Mutating an antibody Fv against a bacterial glutaredoxin domain-containing protein

The target was a bacterial glutaredoxin domain-containing protein: MQITAYLKPTCGWSRSVRETLSRYDLCYEDKNIHIPDNYAEMVTKSGQPLSPCVEIDGEMLADIDGQELEDYLLRTDNHISVKQ

The starting Fv, numbered sequentially along each chain, was: VH: QVQLVQSGAEVKKPGASVKVSCKASGYIFTDNNISWVRQAPGQGIEWMGWIRGLRGKTNYAQKVQGRVTMTTDRSTSTAYMDLRSLRSDDTAVYYCARTPWFISTKDPSPYNDRVWGQGTTVTVSS VL: DVVMTQSPLSLPVTLGQPASISCRSSQSFLDPVLPNLINWFQQRPGQSPRRLIYKGSIRSSGVPDRFSGSGSGTDFTLKISRVEAEDVGFYYCMQSLYSPKTFGGGTKVEIK

Structure prediction before any mutation:
Amino acid sequence: MQITAYLKPTCGWSRSVRETLSRYDLCYEDKNIHIPDNYAEMVTKSGQPLSPCVEIDGEMLADIDGQELEDYLLRTDNHISVKQ
Amino acid sequence: QVQLVQSGAEVKKPGASVKVSCKASGYIFTDNNISWVRQAPGQGIEWMGWIRGLRGKTNYAQKVQGRVTMTTDRSTSTAYMDLRSLRSDDTAVYYCARTPWFISTKDPSPYNDRVWGQGTTVTVSS
Amino acid sequence: DVVMTQSPLSLPVTLGQPASISCRSSQSFLDPVLPNLINWFQQRPGQSPRRLIYKGSIRSSGVPDRFSGSGSGTDFTLKISRVEAEDVGFYYCMQSLYSPKTFGGGTKVEIK
Repeated sequence: MQITAYLKPTCGWSRSVRETLSRYDLCYEDKNIHIPDNYAEMVTKSGQPLSPCVEIDGEMLADIDGQELEDYLLRTDNHISVKQ
Repeated sequence: QVQLVQSGAEVKKPGASVKVSCKASGYIFTDNNISWVRQAPGQGIEWMGWIRGLRGKTNYAQKVQGRVTMTTDRSTSTAYMDLRSLRSDDTAVYYCARTPWFISTKDPSPYNDRVWGQGTTVTVSS
Repeated sequence: DVVMTQSPLSLPVTLGQPASISCRSSQSFLDPVLPNLINWFQQRPGQSPRRLIYKGSIRSSGVPDRFSGSGSGTDFTLKISRVEAEDVGFYYCMQSLYSPKTFGGGTKVEIK
């Protein structure tokens, strides 16, 4: 499982994402979006300006919090594979 | 088929409230946001906000903040937009639109497309 | 709020000829590493809007190749290379980089 998280250092929503990833013992790349290149990467991949965003195995979860990330991780039906 | 079916037209007096429904089918409701926009007669389109199907996270346009409440019912795959303290300048066609809150970064193909409901005419007159 | 100004407001066109619609924003999209979060919508008579273009230049599913989007900074353009009868209707730009999301006032495309 490859995970990249686009986060702010001090935001409560970013903290909630880090806490969820830690609780599930998941390794991830933490990209600080106060760095302009990281912010641009997030916006390019997600198509929208709001954080946090988390990329998991080529799926970009846009504008989420830790609870929404947890709900995604616990799903029995892997919606990552849903194609339209 | 992905479909969004909205409730029927409403005629209201100033000061009343209106609640427009948007029933979704053909996709996983919790994987998507429902955005709400409106179009006044002879005018452009105005964004009102969105609600996420997963847990009901909302983002409202500042212009309608305090007068709008968006909700969802996951069991019926239905989103609602409740606009209170109606004024004559709230007369518009109201649309819901689906937007995924996650996207594939490996397949830039068209599944990111927004699907719109048919619109709900709300008329506010004294 | 970011103001999106479209021109022209009315665009009479001849079938088979090109058409061009301009959209100007009150805020610059000049950061060279950020995508242009500019969308273009089509609203045919009596129908709900549909998205034609997102991220400035990417066509949505089912949108013919005759539609293209371009631009940077404050100036953005939707082009129709060969206008067809089904292209009649209103066209709107929308920016989604700055909060709140804002639409242009629209351009009415009609066949001469």

All structures and binding outcomes described here were computed rather than measured.

The first variant changed heavy Gly26 to Gln and light Asn36 to Leu, neither of which had touched the target consistently. It was predicted to bind better and became the working design. Heavy Gln26 still made no steady contact, but light Leu36 settled against target Val43 and Thr44, while nearby light Leu34 lost its contacts. A nonpolar side chain probably suited this helical patch, though the two mutations were not tested separately.

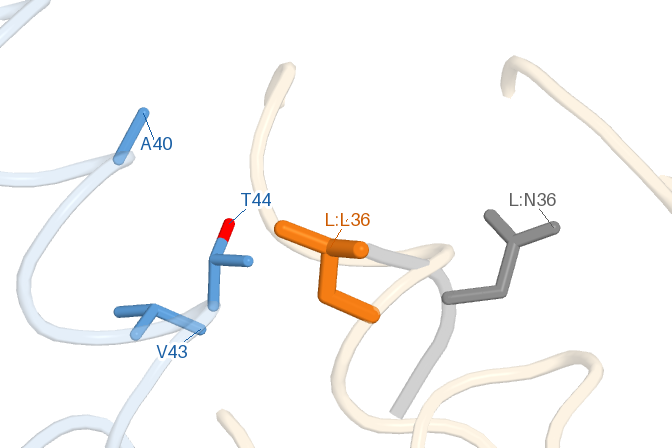
Light Asn36 to Leu beside target Val43 and Thr44, with the old side chain gray, the new one orange and target residues blue. These views use one predicted model apiece and draw its polar contacts as dashes; the text follows the consensus of the predictions, so the two can differ.

Next came light Leu37 to His and light Ser96 to Met. The leucine had rested on target Val43, Gly47, Gln48 and Pro49, while the serine only grazed Pro49. The result was a large predicted loss, and both mutations were dropped. The variant could not be placed reliably on the target, so a poor match between polar histidine and the Val43 and Pro49 surface remained only a guess.

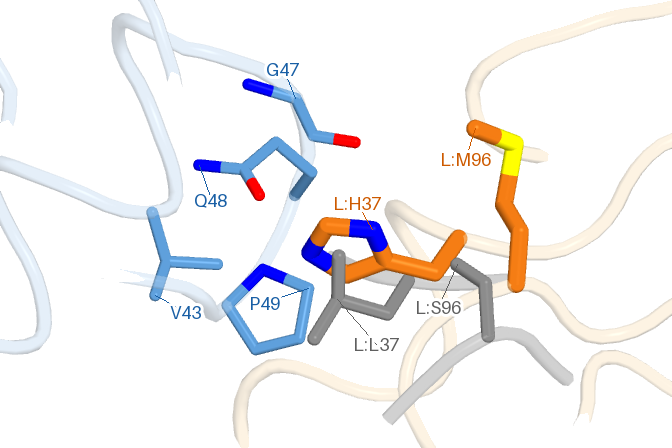
Light Leu37 to His and Ser96 to Met, with target Val43, Gly47, Gln48 and Pro49.

Heavy Asp31 to Gln was paired with light Leu97 to Phe. The aspartate had formed a salt bridge with target Arg75, and the leucine had touched target Pro49. This variant was predicted to bind worse and was set aside. Light Phe97 kept Pro49 and added target Tyr39, but heavy Gln31 merely brushed target Val82. Losing the charge pair may have outweighed the extra packing.

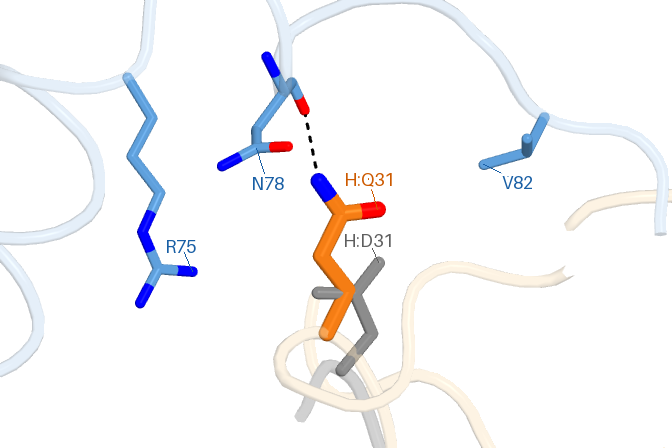
Heavy Asp31 to Gln, with target Arg75 and Val82.

The following variant carried heavy Lys57 to Arg and heavy Ile103 to Val. The lysine had bonded to the target's Asp63 backbone and paired with Glu68; the isoleucine had touched target Ser46 and shared a backbone hydrogen bond with Met60. A predicted gain made this the working design. Heavy Arg57 kept the lysine's interactions, added a salt bridge to Asp63 and leaned on target Trp13. Heavy Val103 retained only the backbone bond. Arginine's broad, flat charged group plausibly spanned the two acids better, although the valine may have contributed.

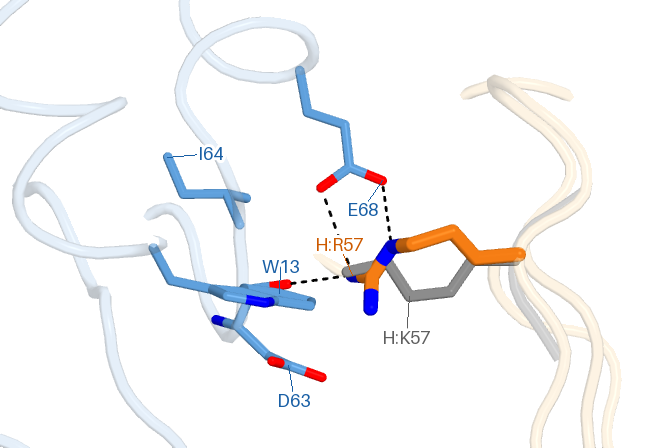
Heavy Lys57 to Arg, with target Trp13, Asp63 and Glu68.

Heavy Arg52 to Trp came with light Leu37 to Tyr. The arginine had paired with target Glu68 and hydrogen-bonded to the backbone of Ala62 and Asp63, and the leucine had covered target Val43, Gln48 and Pro49. Predicted binding was far worse, so the working design stood. No dependable complex emerged to explain this, but tryptophan could not have supplied the salt bridge, and either ring may have been too bulky.

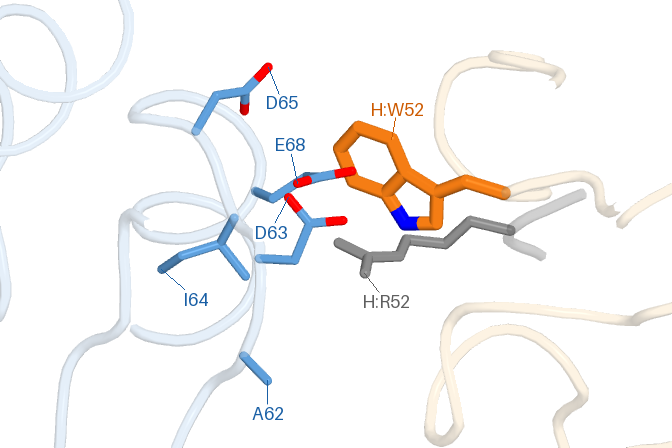
Heavy Arg52 to Trp, laid onto the earlier design's pose, with target Ala62, Asp63 and Glu68.

Another variant combined heavy Asp31 to Ser, at the salt bridge with target Arg75, and heavy Trp50 to His, at a faint contact with target Asp63. It was discarded after a large predicted loss. Heavy Ser31 hardly reached Arg75, and heavy His50 had no lasting contact. The missing negative charge was again a likely cause, though the tryptophan may also have supported the antibody's own loops.

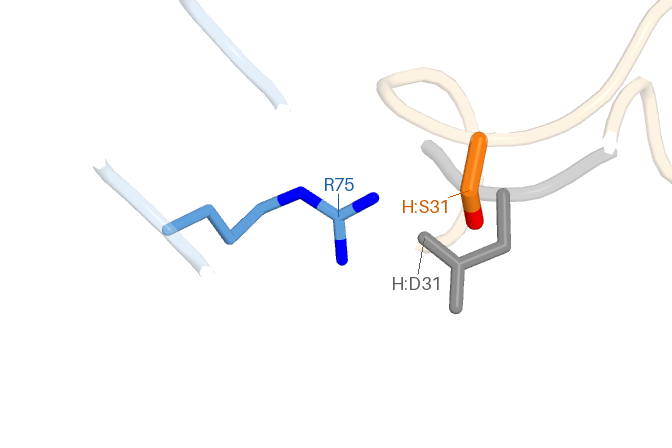
Heavy Asp31 to Ser, with target Arg75.

Heavy Leu54 to Phe and light Leu36 to Ser were tried together. The heavy leucine had lain against target Glu68 and Asp71, and the light one against target Val43. The pair was predicted to bind far worse and was not kept. Heavy Phe54 touched only Asp71, and light Ser36 let go of the target as its neighbors traded contacts. Serine was probably too small and polar to cover Val43.

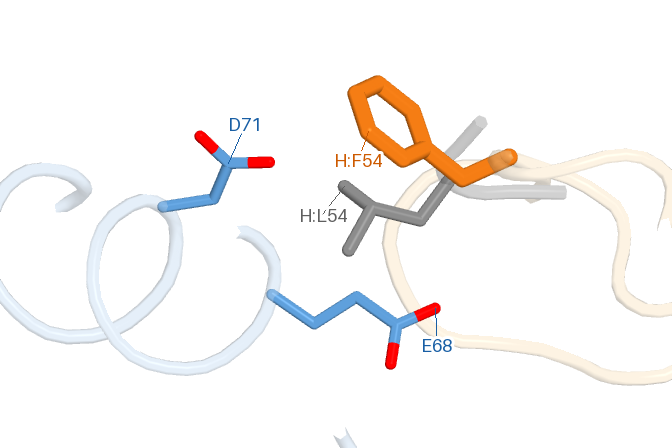
Heavy Leu54 to Phe, with target Glu68 and Asp71.

The same leucines, with the same contacts, were then changed differently: heavy Leu54 to Ile and light Leu36 to Thr. This gave a predicted loss, though a less severe one, and the working design stayed. Heavy Ile54 also missed target Glu68, and light Thr36 made no steady contact. Both side chains branch close to the backbone, so leucine's shape and reach may have mattered at one or both sites.

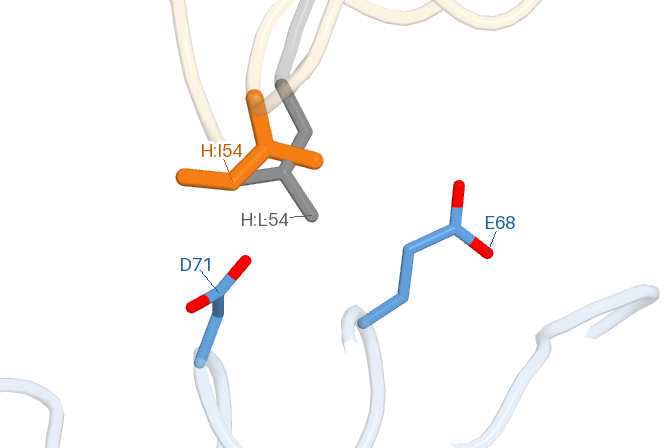
Heavy Leu54 to Ile, with target Glu68 and Asp71.

Heavy Thr105 to Tyr was combined with light Leu37 to Thr. The threonine had touched target Lys45 and Met60 and hydrogen-bonded to Glu55 and the Gly58 backbone; the leucine had sat on target Val43, Gln48 and Pro49. A large predicted loss ruled the variant out. Heavy Tyr105 kept Lys45 and Glu55 but lost Gly58 and Met60, while light Thr37 only skimmed target Val43 and Gly47. Either the broken backbone pairing or the thinner light-chain packing could have been responsible.

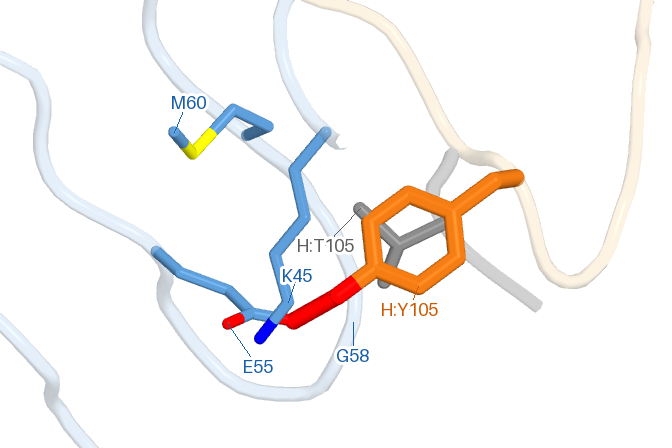
Heavy Thr105 to Tyr, with target Lys45, Glu55, Gly58 and Met60.

Then came heavy Phe102 to Ile and light Asp31 to Ser. The phenylalanine had contacted target Leu61 and Tyr72, whereas this aspartate had no regular target partner. The variant was predicted to bind far better and became the working design. Heavy Ile102 held both contacts and added target Glu59, and heavy Val103 now packed against target Met60. Isoleucine favors extended backbones and may have seated the loop better along this target strand. Light Ser31 stayed out of contact, but removing a negative charge could also have helped against an acidic target.

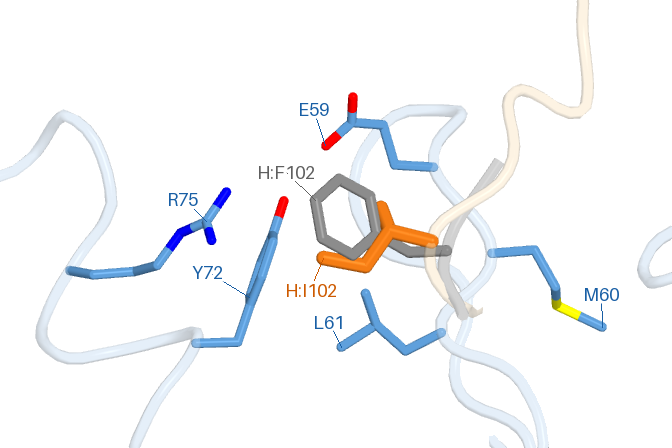
Heavy Phe102 to Ile, with target Glu59, Met60, Leu61 and Tyr72.

Heavy Thr105 to Val was tested with light Ile58 to Asn. The threonine had been hydrogen-bonded to target Glu55 and Gly58 while touching Lys45 and Met60; the isoleucine had no steady contact. Predicted binding was essentially unchanged, and neither mutation was adopted. Heavy Val105 lost the hydroxyl's hydrogen bonds but kept the packing and the backbone pairing with Gly58, and light Asn58 remained off the target. The hydroxyl therefore seemed dispensable.

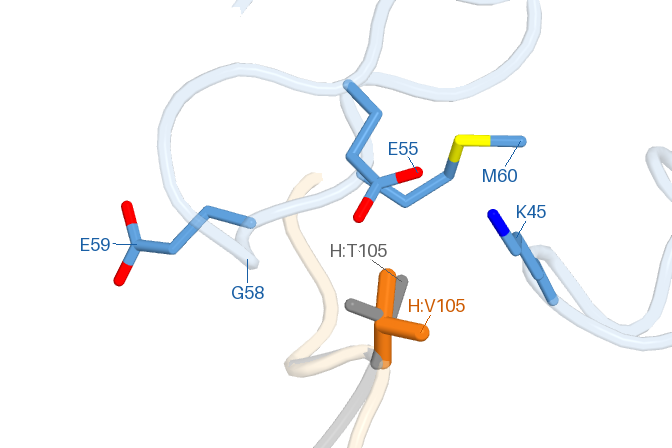
Heavy Thr105 to Val, with target Lys45, Glu55, Gly58 and Met60.

Heavy Thr105 to Val appeared again with light Val33 to Ala, where the valine had touched target Tyr39, Ala40 and Val43. The prediction came out about level, leaving the working design in place. Light Ala33 gave up only Ala40, and heavy Val105 lost target Met60 but held Gly58. A smaller nonpolar residue apparently sufficed at light position 33.

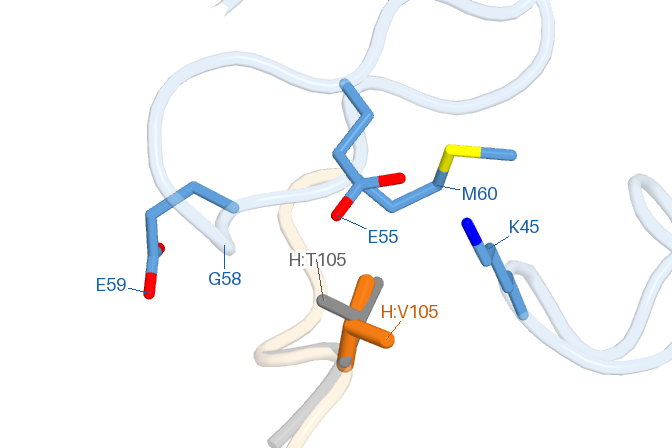
Heavy Thr105 to Val, beside target Lys45, Glu55 and Gly58.

A further variant joined heavy Thr105 to Val with light Tyr98 to Gln, at a position without steady target contact. There was no clear predicted gain or loss, and it was not carried forward. Light Gln98 found no partner either, and heavy Val105 kept its backbone bond to target Gly58, which probably explained the small effect.

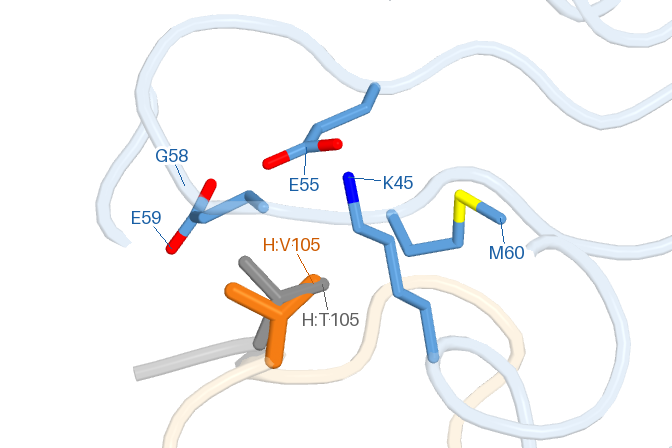
Heavy Thr105 to Val, near target Gly58, Glu59 and Met60.

Heavy Thr105 to Val was also paired with light Ser96 to Thr, at a glancing contact with target Pro49. This variant was predicted to bind about as well as the working design, which was retained. Light Thr96 still only grazed Pro49, while heavy Val105 held target Lys45 and Gly58 but not Glu55 or Met60. Backbone pairing thus looked more important there than the Glu55 contact.

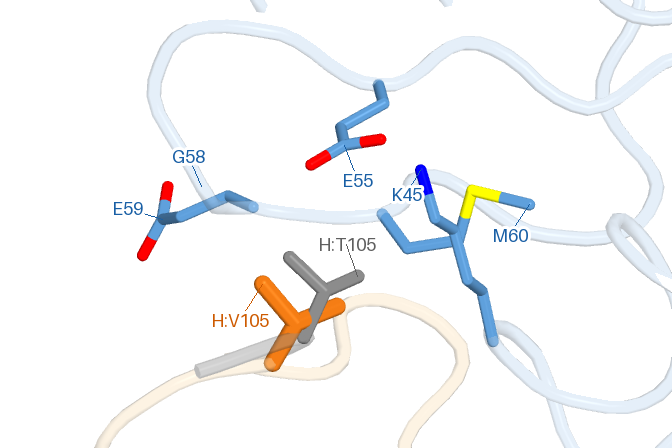
Heavy Thr105 to Val, among target Lys45, Glu55, Gly58 and Met60.

Heavy Arg57 to Lys and heavy Ile102 to Phe restored two starting residues. The arginine had engaged target Trp13, Asp63 and Glu68, and the isoleucine target Glu59, Leu61 and Tyr72. The predicted loss was large, and the variant was rejected. Heavy Lys57 kept both salt bridges but lost Trp13, heavy Phe102 touched target Leu61 and Arg75, and heavy Val103 stopped packing against target Met60. At least one of the two replaced residues mattered, probably through packing more than charge.

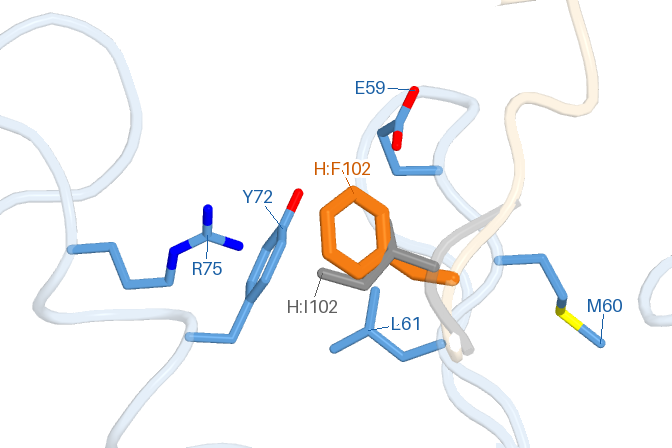
Heavy Ile102 to Phe, with target Glu59, Leu61, Tyr72 and Arg75.

Heavy Asp31 to Ile was tried with heavy Arg55 to His. The aspartate had paired with target Arg75, and the arginine with target Asp71 while touching Gln67. The variant was predicted to bind worse and was dropped. Heavy Ile31 only brushed target Val82, and heavy His55 touched and hydrogen-bonded to Asp71. Those contacts probably could not make up for the lost salt bridges.

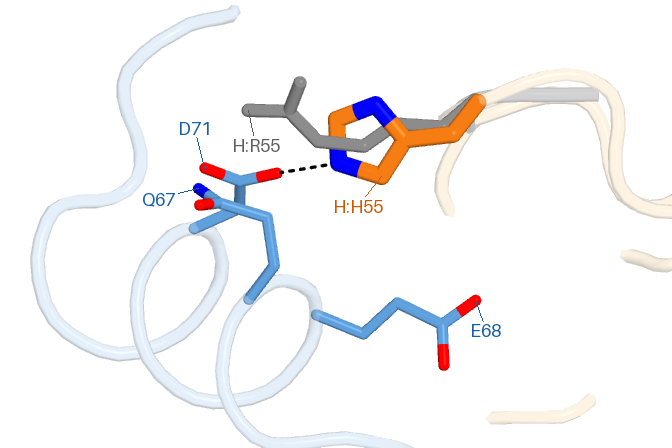
Heavy Arg55 to His, with target Gln67, Glu68 and Asp71.

The best design overall carried heavy Gly26 to Gln, Lys57 to Arg, Phe102 to Ile and Ile103 to Val, plus light Asp31 to Ser and Asn36 to Leu. It was predicted to bind far better than the start.

Its sequence was: VH: QVQLVQSGAEVKKPGASVKVSCKASQYIFTDNNISWVRQAPGQGIEWMGWIRGLRGRTNYAQKVQGRVTMTTDRSTSTAYMDLRSLRSDDTAVYYCARTPWIVSTKDPSPYNDRVWGQGTTVTVSS VL: DVVMTQSPLSLPVTLGQPASISCRSSQSFLSPVLPLLINWFQQRPGQSPRRLIYKGSIRSSGVPDRFSGSGSGTDFTLKISRVEAEDVGFYYCMQSLYSPKTFGGGTKVEIK

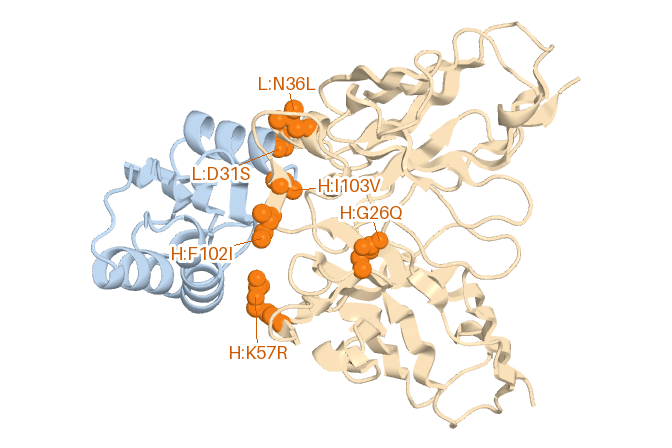
The final complex, with the target pale blue, the binder pale orange and side chains that differ from the start as orange spheres.

Taken together, the predictions favored complementary charges on the heavy chain: arginines at 52, 55 and 57 facing target Asp63, Glu68 and Asp71, with heavy Leu54 among them, and heavy Asp31 opposite target Arg75. They also favored a heavy-chain loop paired backbone to backbone with target Gly58, Met60 and Ala62, using Trp101, Ile102, Val103 and a compact Thr or Val at 105. On the light chain, leucines at 36 and 37 suited the patch around target Val43 and Pro49, while positions 33, 58 and 98 tolerated the changes tried.

Because mutations came in pairs, individual blame remained uncertain. Still, the predictions argued against neutralizing the salt bridges, putting aromatic rings at heavy 52, 54, 102 or 105, and replacing either of those light-chain leucines with a polar residue.